# Refining a nanobody against a Hymenobacter ester cyclase

Target, an ester cyclase from Hymenobacter (possibly one domain of it): MSTQTEENKAIIRRFNHEGITQGNVATLNELLAPDFVNRTAPAGMDAGPGGMHYFFLHILQPAFTNLQVDILDQVAEGDKVTTRKAIKGLHTGELLGLAPTHRPVTIDVIDIYRLREGRLIEHWGLTTLTDVMNQLTAN

Starting binder, a 116-residue nanobody (VHH): QVQLVESGGGLVQPRGSLRLSCAASGFSISKLPMSWYRQAPGKEREMVSTIGIDPSNTNYSDSVKGRFTISRDNAKNTVYLHMNSLKPEDTAVYYCNAAFFFGGPWGQGTQVTVSS

Folding the sequences together gives this model.
């Protein structure tokens, strides 16, 4: 395992902690390259850095209290890091148009980031967010 | 209950026009991107058009560009698809979708049939 892959894993852990859990705008600006592309961005969302800012700061952060990201596994090869993680919180604010349910939520995520010179340039992700939305709207 | 209900389909002559509506209930569309999809018999569901949270941020598939216009009215919690210059290949069931609702629920859709 190269020093580069270990450095890349650490960058992704920092991105998740500071960028997602803490909603740190400076970290998002630092780590997302200007030419960053989310290849799995939902239709109609900005696939660039702005879409990631919007999702983390304006969708996730306002919807949850005690927002946490648990990194469960990481595998790295070349310029890519795959992360298996769980985004957790209490659903206390509006989430994608859904009123708060006050239920604990876990969103499971597996994603791949490609890095260049310590910055994120590409993303692919699969999440259980849709399943969570369906569960929250049941009953 | 979270629901999207499509309406406004029908039988129309070639080069005709239709306006489809997608009414949302149980949640607000105001902070969500919205999309129209269509599915013809025996074919995969395909994206037709998207509209961002900013109503001026629109995209269209090549097959409908210049002929279809997507719009939104957040006060009515509704998305529209204005279809002009309709062709027989536009015949399909049309569905709307909100971002992040990939696994469901899909409504019944609204049938558009273009015939001579």
């Amino acid at each position: 395992m190269s020093t580069q892959t270990e450095e890349n894993k650490a960058i992704i852990r920092r991105f998740n902690h500071e960028g997602i859990t803490q909603g740190n705008v400076a970290t998002l600006n630092e780590l997302l390259a200007p030419d960053f592309v989310n290849r799995t961005a939902p239709a109609g969302m900005d696939a660039g850095p702005g879409g990631m800012h919007y999702f983390f700061l304006h969708i996730l952060q306002p919807a949850f209290t005690n927002l946490q990201v648990d990194i469960l596994d990481q595998v790295a090869e070349g310029d890519k890091v795959t992360t298996r993680k769980a985004i957790k919180g209490l659903h206390t604010g509006e989430l994608l148009g859904l009123a708060p349910t006050h239920r604990p939520v876990t969103i499971d995520v597996i994603d791949i980031y490609r890095l260049r010179e310590g910055r994120l340039i590409e993303h692919w992700g699969l999440t259980t967010l849709t399943d969570v939305m369906n569960q929250l709207t049941a009953n | 209950q979270v629901q999207l209900v499509e309406s406004g389909g029908g039988l129309v002559q070639p080069r005709g026009s239709l306006r489809l509506s997608c009414a949302a209930s149980g949640f607000s569309i105001s902070k969500l991107p919205m999309s129209w999809y269509r599915q013809a018999p025996g074919k995969e569901r395909e994206m037709v058009s998207t509209i961002g949270i900013d109503p001026s941020n629109t995209n269209y598939s090549d097959s409908v560009k210049g002929r279809f216009t997507i719009s939104r009215d957040n006060a009515k919690n509704t998305v529209y698809l204005h279809m002009n210059s309709l062709k027989p290949e536009d015949t399909a069931v049309y569905y709307c979708n909100a971002a992040f609702f990939f696994g469901g629920p899909w409504g019944q859709g609204t049938q558009v049939t273009v015939s001579s």

The site combines target loop residues (Pro42 to Met45, Glu94, Leu96 to Leu98) with largely hydrophobic helical surfaces (Tyr54, Phe55, Ile59, Leu129, Thr130, Met133, Asn134, Thr137). Numbering runs sequentially along each chain and follows no antibody scheme.

Every structure and binding verdict here comes from a computed prediction of the interface, not from measurement. A script chooses the mutations, and each candidate is compared with its parent, the best design so far.

## 1. p.Pro33Ser

Binder Pro33, in CDR1, rests against target Gly44 and Met45. With p.Pro33Ser in place, the target is predicted to be engaged worse than by the parent, which stays.

The candidate cannot be placed reliably on the target. One possibility is that a hydroxyl is poorly suited to the surface beside target Met45.

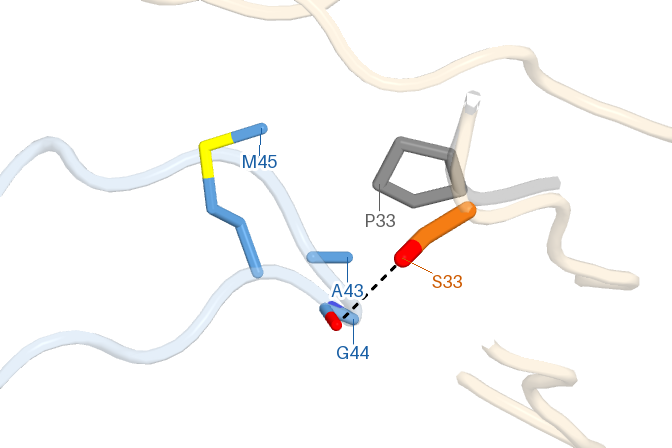
p.Pro33Ser with target Ala43, Gly44 and Met45; in close-ups the old side chain is gray, the new one orange and target residues blue. Here and below, any dashes link polar atoms that lie close in one sampled model; the text counts only contacts that most of the models share.

## 2. p.Gly26Met + p.Gly52Tyr

Binder Gly26 in CDR1 grazes target Leu98, and binder Gly52 in CDR2 grazes target Gly44. Relative to the parent, the pair makes the modelled interaction weaker and is dropped.

The new contacts are uncertain. Both mutations add bulk and restrict the backbone, so either could be responsible.

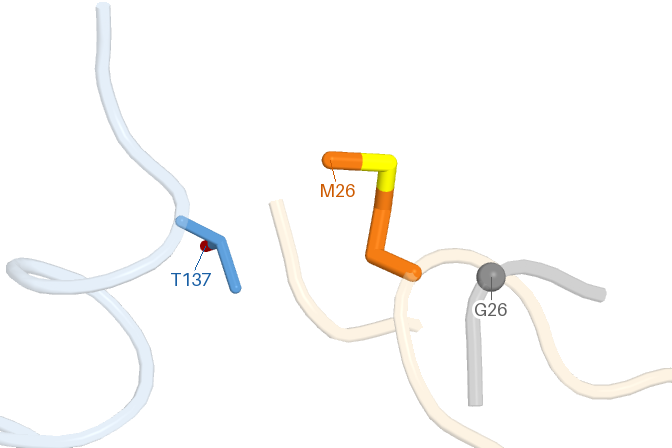
p.Gly26Met with target Thr137.

## 3. p.Phe27Arg

Binder Phe27, in CDR1, lies against target Gly97. The p.Phe27Arg candidate is expected to bind less tightly than the parent and is set aside.

No dependable arrangement emerges. A flexible, charged chain may be a poor substitute for a flat ring against the target's backbone.

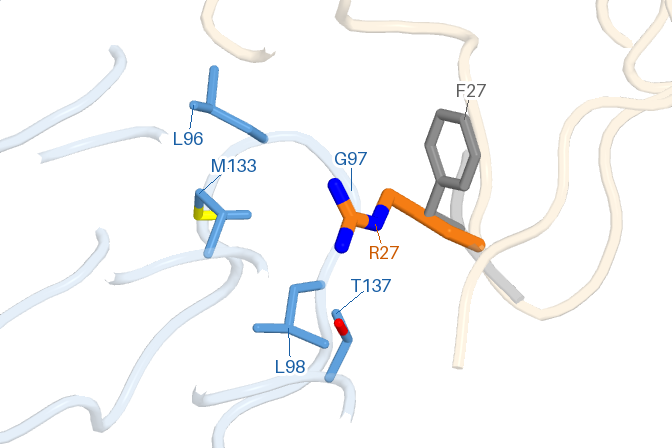
p.Phe27Arg with target Leu96, Gly97, Leu98, Met133 and Thr137.

## 4. p.Phe27Gln

The same binder ring beside target Gly97 now becomes a neutral amide. Between p.Phe27Gln and the parent, the predicted advantage goes to the parent.

The geometry is again unresolved. Since charged and neutral polar replacements both lose, the likelier cause is removal of the ring, which may also support CDR1.

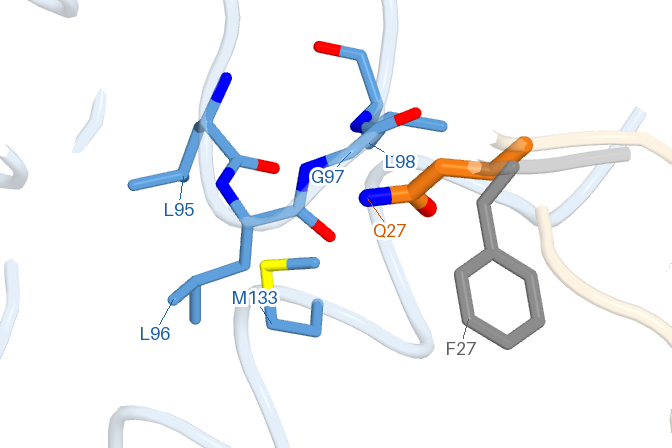
p.Phe27Gln, laid onto the earlier design's pose, with target Leu95 to Leu98 and Met133.

## 5. p.Phe100Met

Binder Phe100, in CDR3, nestles among target Pro42, Met45, Phe55, Leu96 and Leu129, with a backbone hydrogen bond to target Thr130. Carrying p.Phe100Met, the nanobody is predicted to bind less readily, so phenylalanine stays.

Where the methionine sits is unclear. It is hydrophobic too, which suggests that this patch also favors a ring's breadth and rigidity.

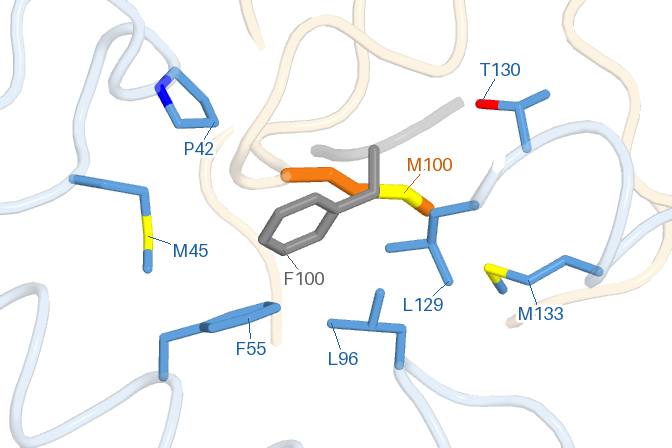
p.Phe100Met with target Pro42, Met45, Phe55, Leu96, Leu129, Thr130 and Met133.

## 6. p.Leu32Ile

Binder Leu32, in CDR1, contacts target Leu96. With p.Leu32Ile, computed binding holds roughly steady, and the parent is retained.

The isomers share size and hydrophobicity, which may explain the tolerance, though the model is too uncertain to show whether the contact survives.

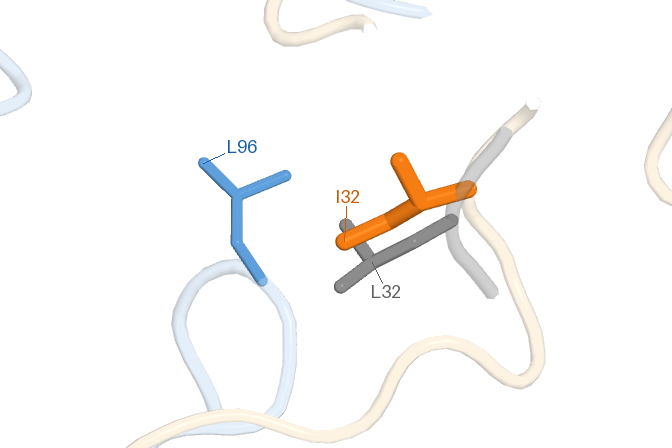
p.Leu32Ile with target Leu96.

## 7. p.Gly26Asp + p.Ser28Trp

In CDR1, binder Gly26 brushes target Leu98, while binder Ser28 shares a backbone-to-backbone hydrogen bond with target Gly97. With both mutations in place, modelled engagement is worse than the parent's, and neither is kept.

There is no trustworthy placement to inspect. A backbone bond needs no particular side chain, but added charge or bulk could disturb the loop presenting it.

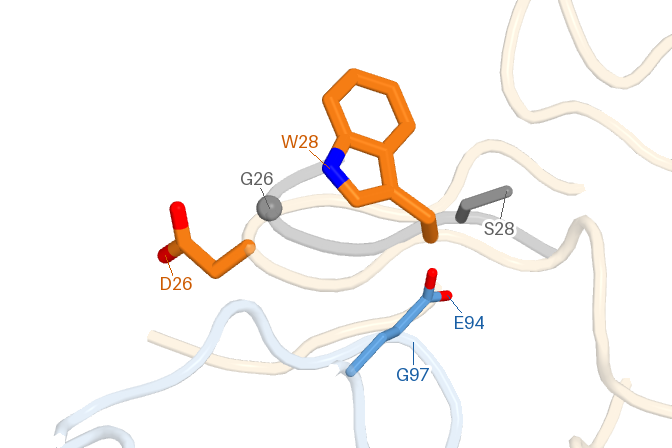
p.Gly26Asp + p.Ser28Trp with target Glu94 and Gly97.

## 8. p.Gly26Met + p.Pro33Gly

Binder Gly26 sits at the edge of target Leu98, and binder Pro33 meets target Gly44 and Met45. Relative to the parent, this pair makes the predicted interaction stronger, and the candidate becomes the new parent.

Binder Met26 reaches target Thr137, while Gly33 only skims target Ala43 to Met45. Binder Val2 trades target Thr137 for Met133 and a backbone hydrogen bond to Asn134, and binder Ile53 gains target Met45. Target Gly97 loses its packing with binder Phe27 and its bond to Ser28.

These scattered changes suggest that the nanobody settles differently, perhaps helped by a more flexible CDR1. Neither mutation is tested alone, so the credit belongs to the pair.

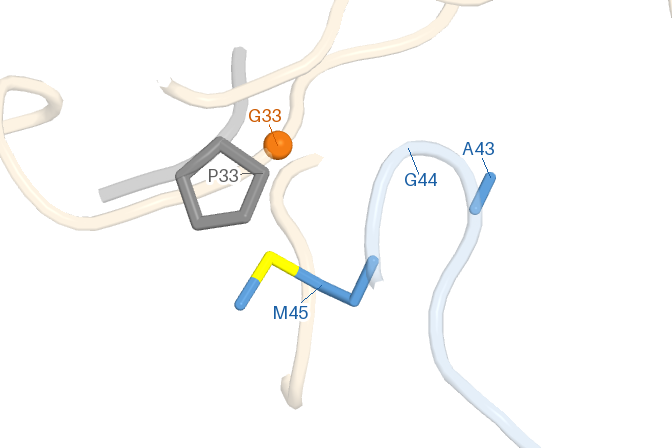
p.Pro33Gly with target Ala43, Gly44 and Met45.

## 9. p.Phe100Glu

In this parent, binder Phe100 contacts target Pro42, Met45, Phe55 and Ile59. The p.Phe100Glu candidate is predicted to bind far less tightly and is discarded.

Its position cannot be established, but burying a carboxylate among nonpolar groups is probably costly. Together with the methionine result, this points to a preference for an aromatic side chain.

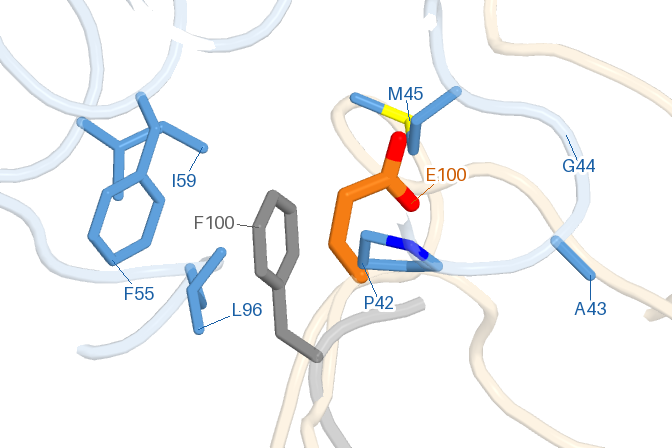
p.Phe100Glu, laid onto the earlier design's pose, with target Pro42 to Met45, Phe55, Ile59 and Leu96.

## 10. p.Thr50Ser

Binder Thr50, in CDR2, makes only glancing contact with target Ala43 and Gly44. Between p.Thr50Ser and the parent, the computed advantage goes to the candidate, which is carried forward.

Ser50 fits against target Ala43, so losing a methyl group may allow a closer approach. Elsewhere, binder Lys31 gains target Ile59 and binder Phe101 gains target Met52. Binder Phe100 picks up target Thr130 but gives up Pro42, Met45 and Phe55, so the effect may not be purely local.

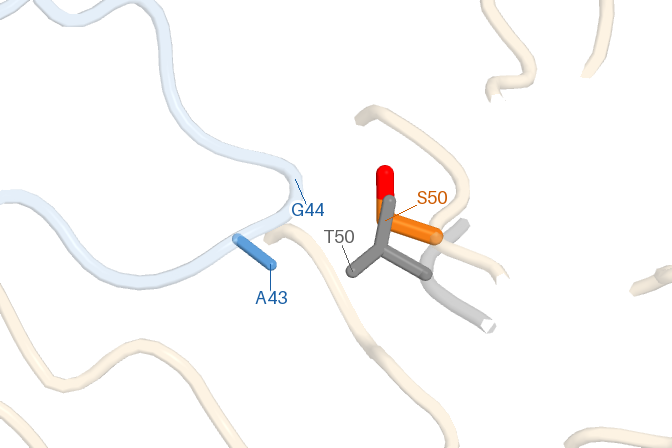
p.Thr50Ser with target Ala43 and Gly44.

## 11. p.Ser50Met

Binder Ser50, against target Ala43, becomes a longer, nonpolar residue. Carrying p.Ser50Met, the nanobody is expected to bind far less readily, so serine stays.

Met50 contacts both target Ala43 and Gly44. However, binder Gln1 loses target Asn134, and binder Phe100 exchanges target Thr130 for Leu129. The bulk may shift the whole binder: more contact at one position need not improve an interface.

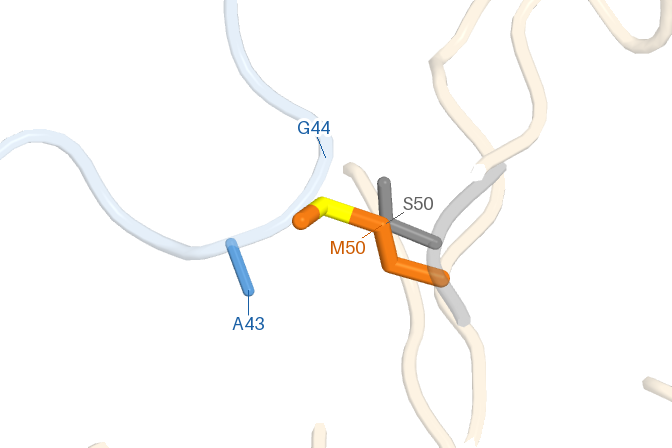
p.Ser50Met with target Ala43 and Gly44.

## 12. p.Phe101Pro

Binder Phe101, in CDR3, lies against target Met52, Phe55 and Phe56. With p.Phe101Pro, predicted binding is about unchanged, and the parent stays.

Pro101 meets target Met45 and Phe55, while binder Lys31 loses target Ile59. The compact nonpolar ring may recover enough packing to replace the aromatic one.

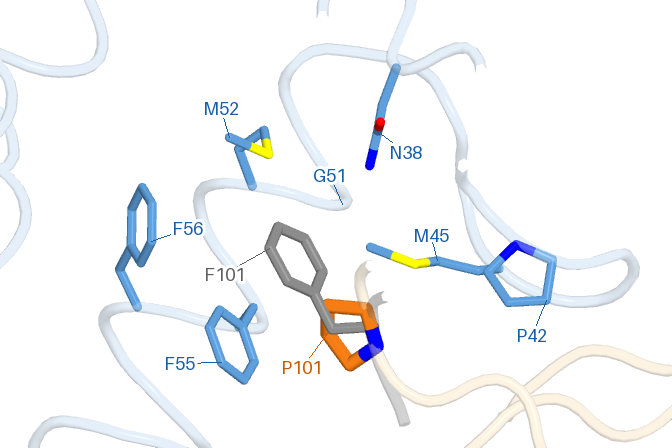
p.Phe101Pro with target residues including Met45, Met52, Phe55 and Phe56.

## 13. p.Phe27Ile + p.Phe102Gln

Binder Phe27 now lightly contacts target Leu96 and Met133, while binder Phe102, in CDR3, rests on target His123, Gly125 and Thr127. With both mutations in place, the target is predicted to be engaged far worse than by the parent, and both are dropped.

Ile27 remains marginal, and Gln102 only grazes target Pro42 and Ala43. Binder Phe100 regains target Pro42, Met45 and Phe55, but binder Val2 loses target Met133 and Asn134, and binder Ser28 loses a backbone bond with target Leu96. Either ring might help position the loops; their effects cannot be separated.

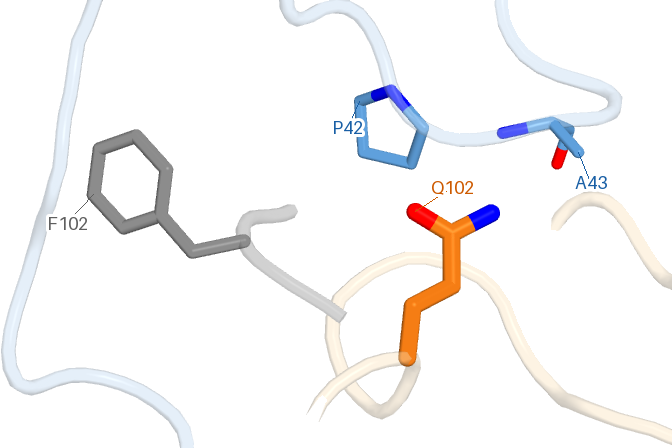
p.Phe102Gln, with the old binder laid onto the new pose, beside target Pro42 and Ala43.

## 14. p.Ser50Lys

Binder Ser50, touching target Ala43, becomes long and positively charged. Relative to the parent, p.Ser50Lys makes the computed interaction far weaker and is rejected.

The complex is too uncertain to interpret. Still, serine outperforms threonine, and both methionine and lysine fall well behind serine, so size is the simplest explanation.

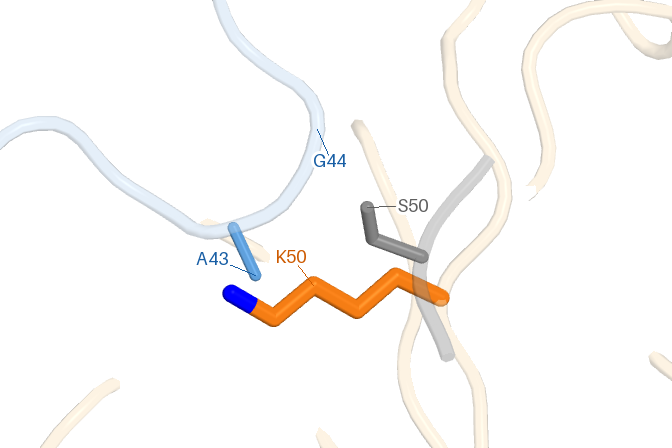
p.Ser50Lys with target Ala43 and Gly44.

## 15. p.Lys31Tyr

Binder Lys31, in CDR1, contacts target Ile59 in the parent; in the starting design it forms a salt bridge with target Glu94. With p.Lys31Tyr, predicted binding improves, and the mutation is kept.

Tyr31 lies against target Ile59, Leu96 and Gly97, hydrogen-bonds to Glu94 and makes a backbone hydrogen bond with Tyr54. Binder Phe101 loses target Met52. Tyrosine probably suits this mixed surface because it offers both a nonpolar ring and a polar hydroxyl.

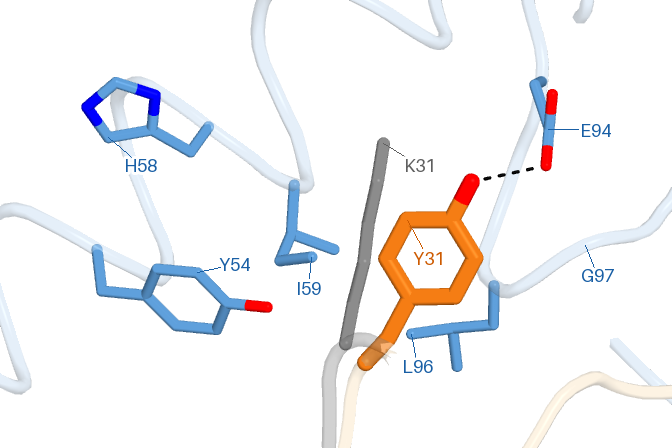
p.Lys31Tyr with target Tyr54, His58, Ile59, Glu94, Leu96 and Gly97.

## The resulting design

The best design carries p.Gly26Met + p.Lys31Tyr + p.Pro33Gly + p.Thr50Ser. It is predicted to bind far better than the start, with moderate confidence in the modelled interface.

Final sequence: QVQLVESGGGLVQPRGSLRLSCAASMFSISYLGMSWYRQAPGKEREMVSSIGIDPSNTNYSDSVKGRFTISRDNAKNTVYLHMNSLKPEDTAVYYCNAAFFFGGPWGQGTQVTVSS

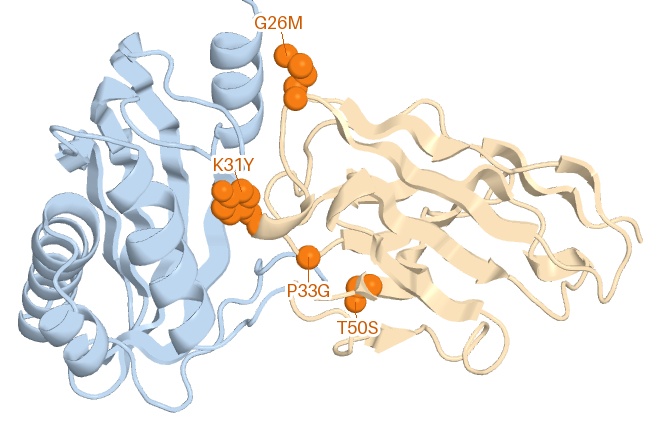
The whole final complex, with the target pale blue, the binder pale orange and side chains that differ from the start as orange spheres.

## What this target wants from a binder

The predictions favor aromatic residues at the hydrophobic center. In the final model, binder Phe100 contacts target Met45, Tyr54, Phe55, Leu96 and Leu129, although its partners vary between models. Binder Tyr31 combines nearby packing with a hydrogen bond to target Glu94.

Nonpolar support comes from binder Ile53 and Ala99 around target Met45, and from binder Val2, Met26 and Phe101 along the target helix spanning Thr130 to Thr137. Binder Val2 and Ser28 add backbone hydrogen bonds. Facing target Ala43, the predictions favor small binder residues: serine at 50, and glycine at 33 when paired with Met26. Isoleucine at binder position 32 and proline at 101 appear tolerated, without gain.

On the binder, the predictions argue against long side chains at 50, polar replacements for Phe27, serine at 33, and exchanging Phe100 for methionine or, especially, glutamate.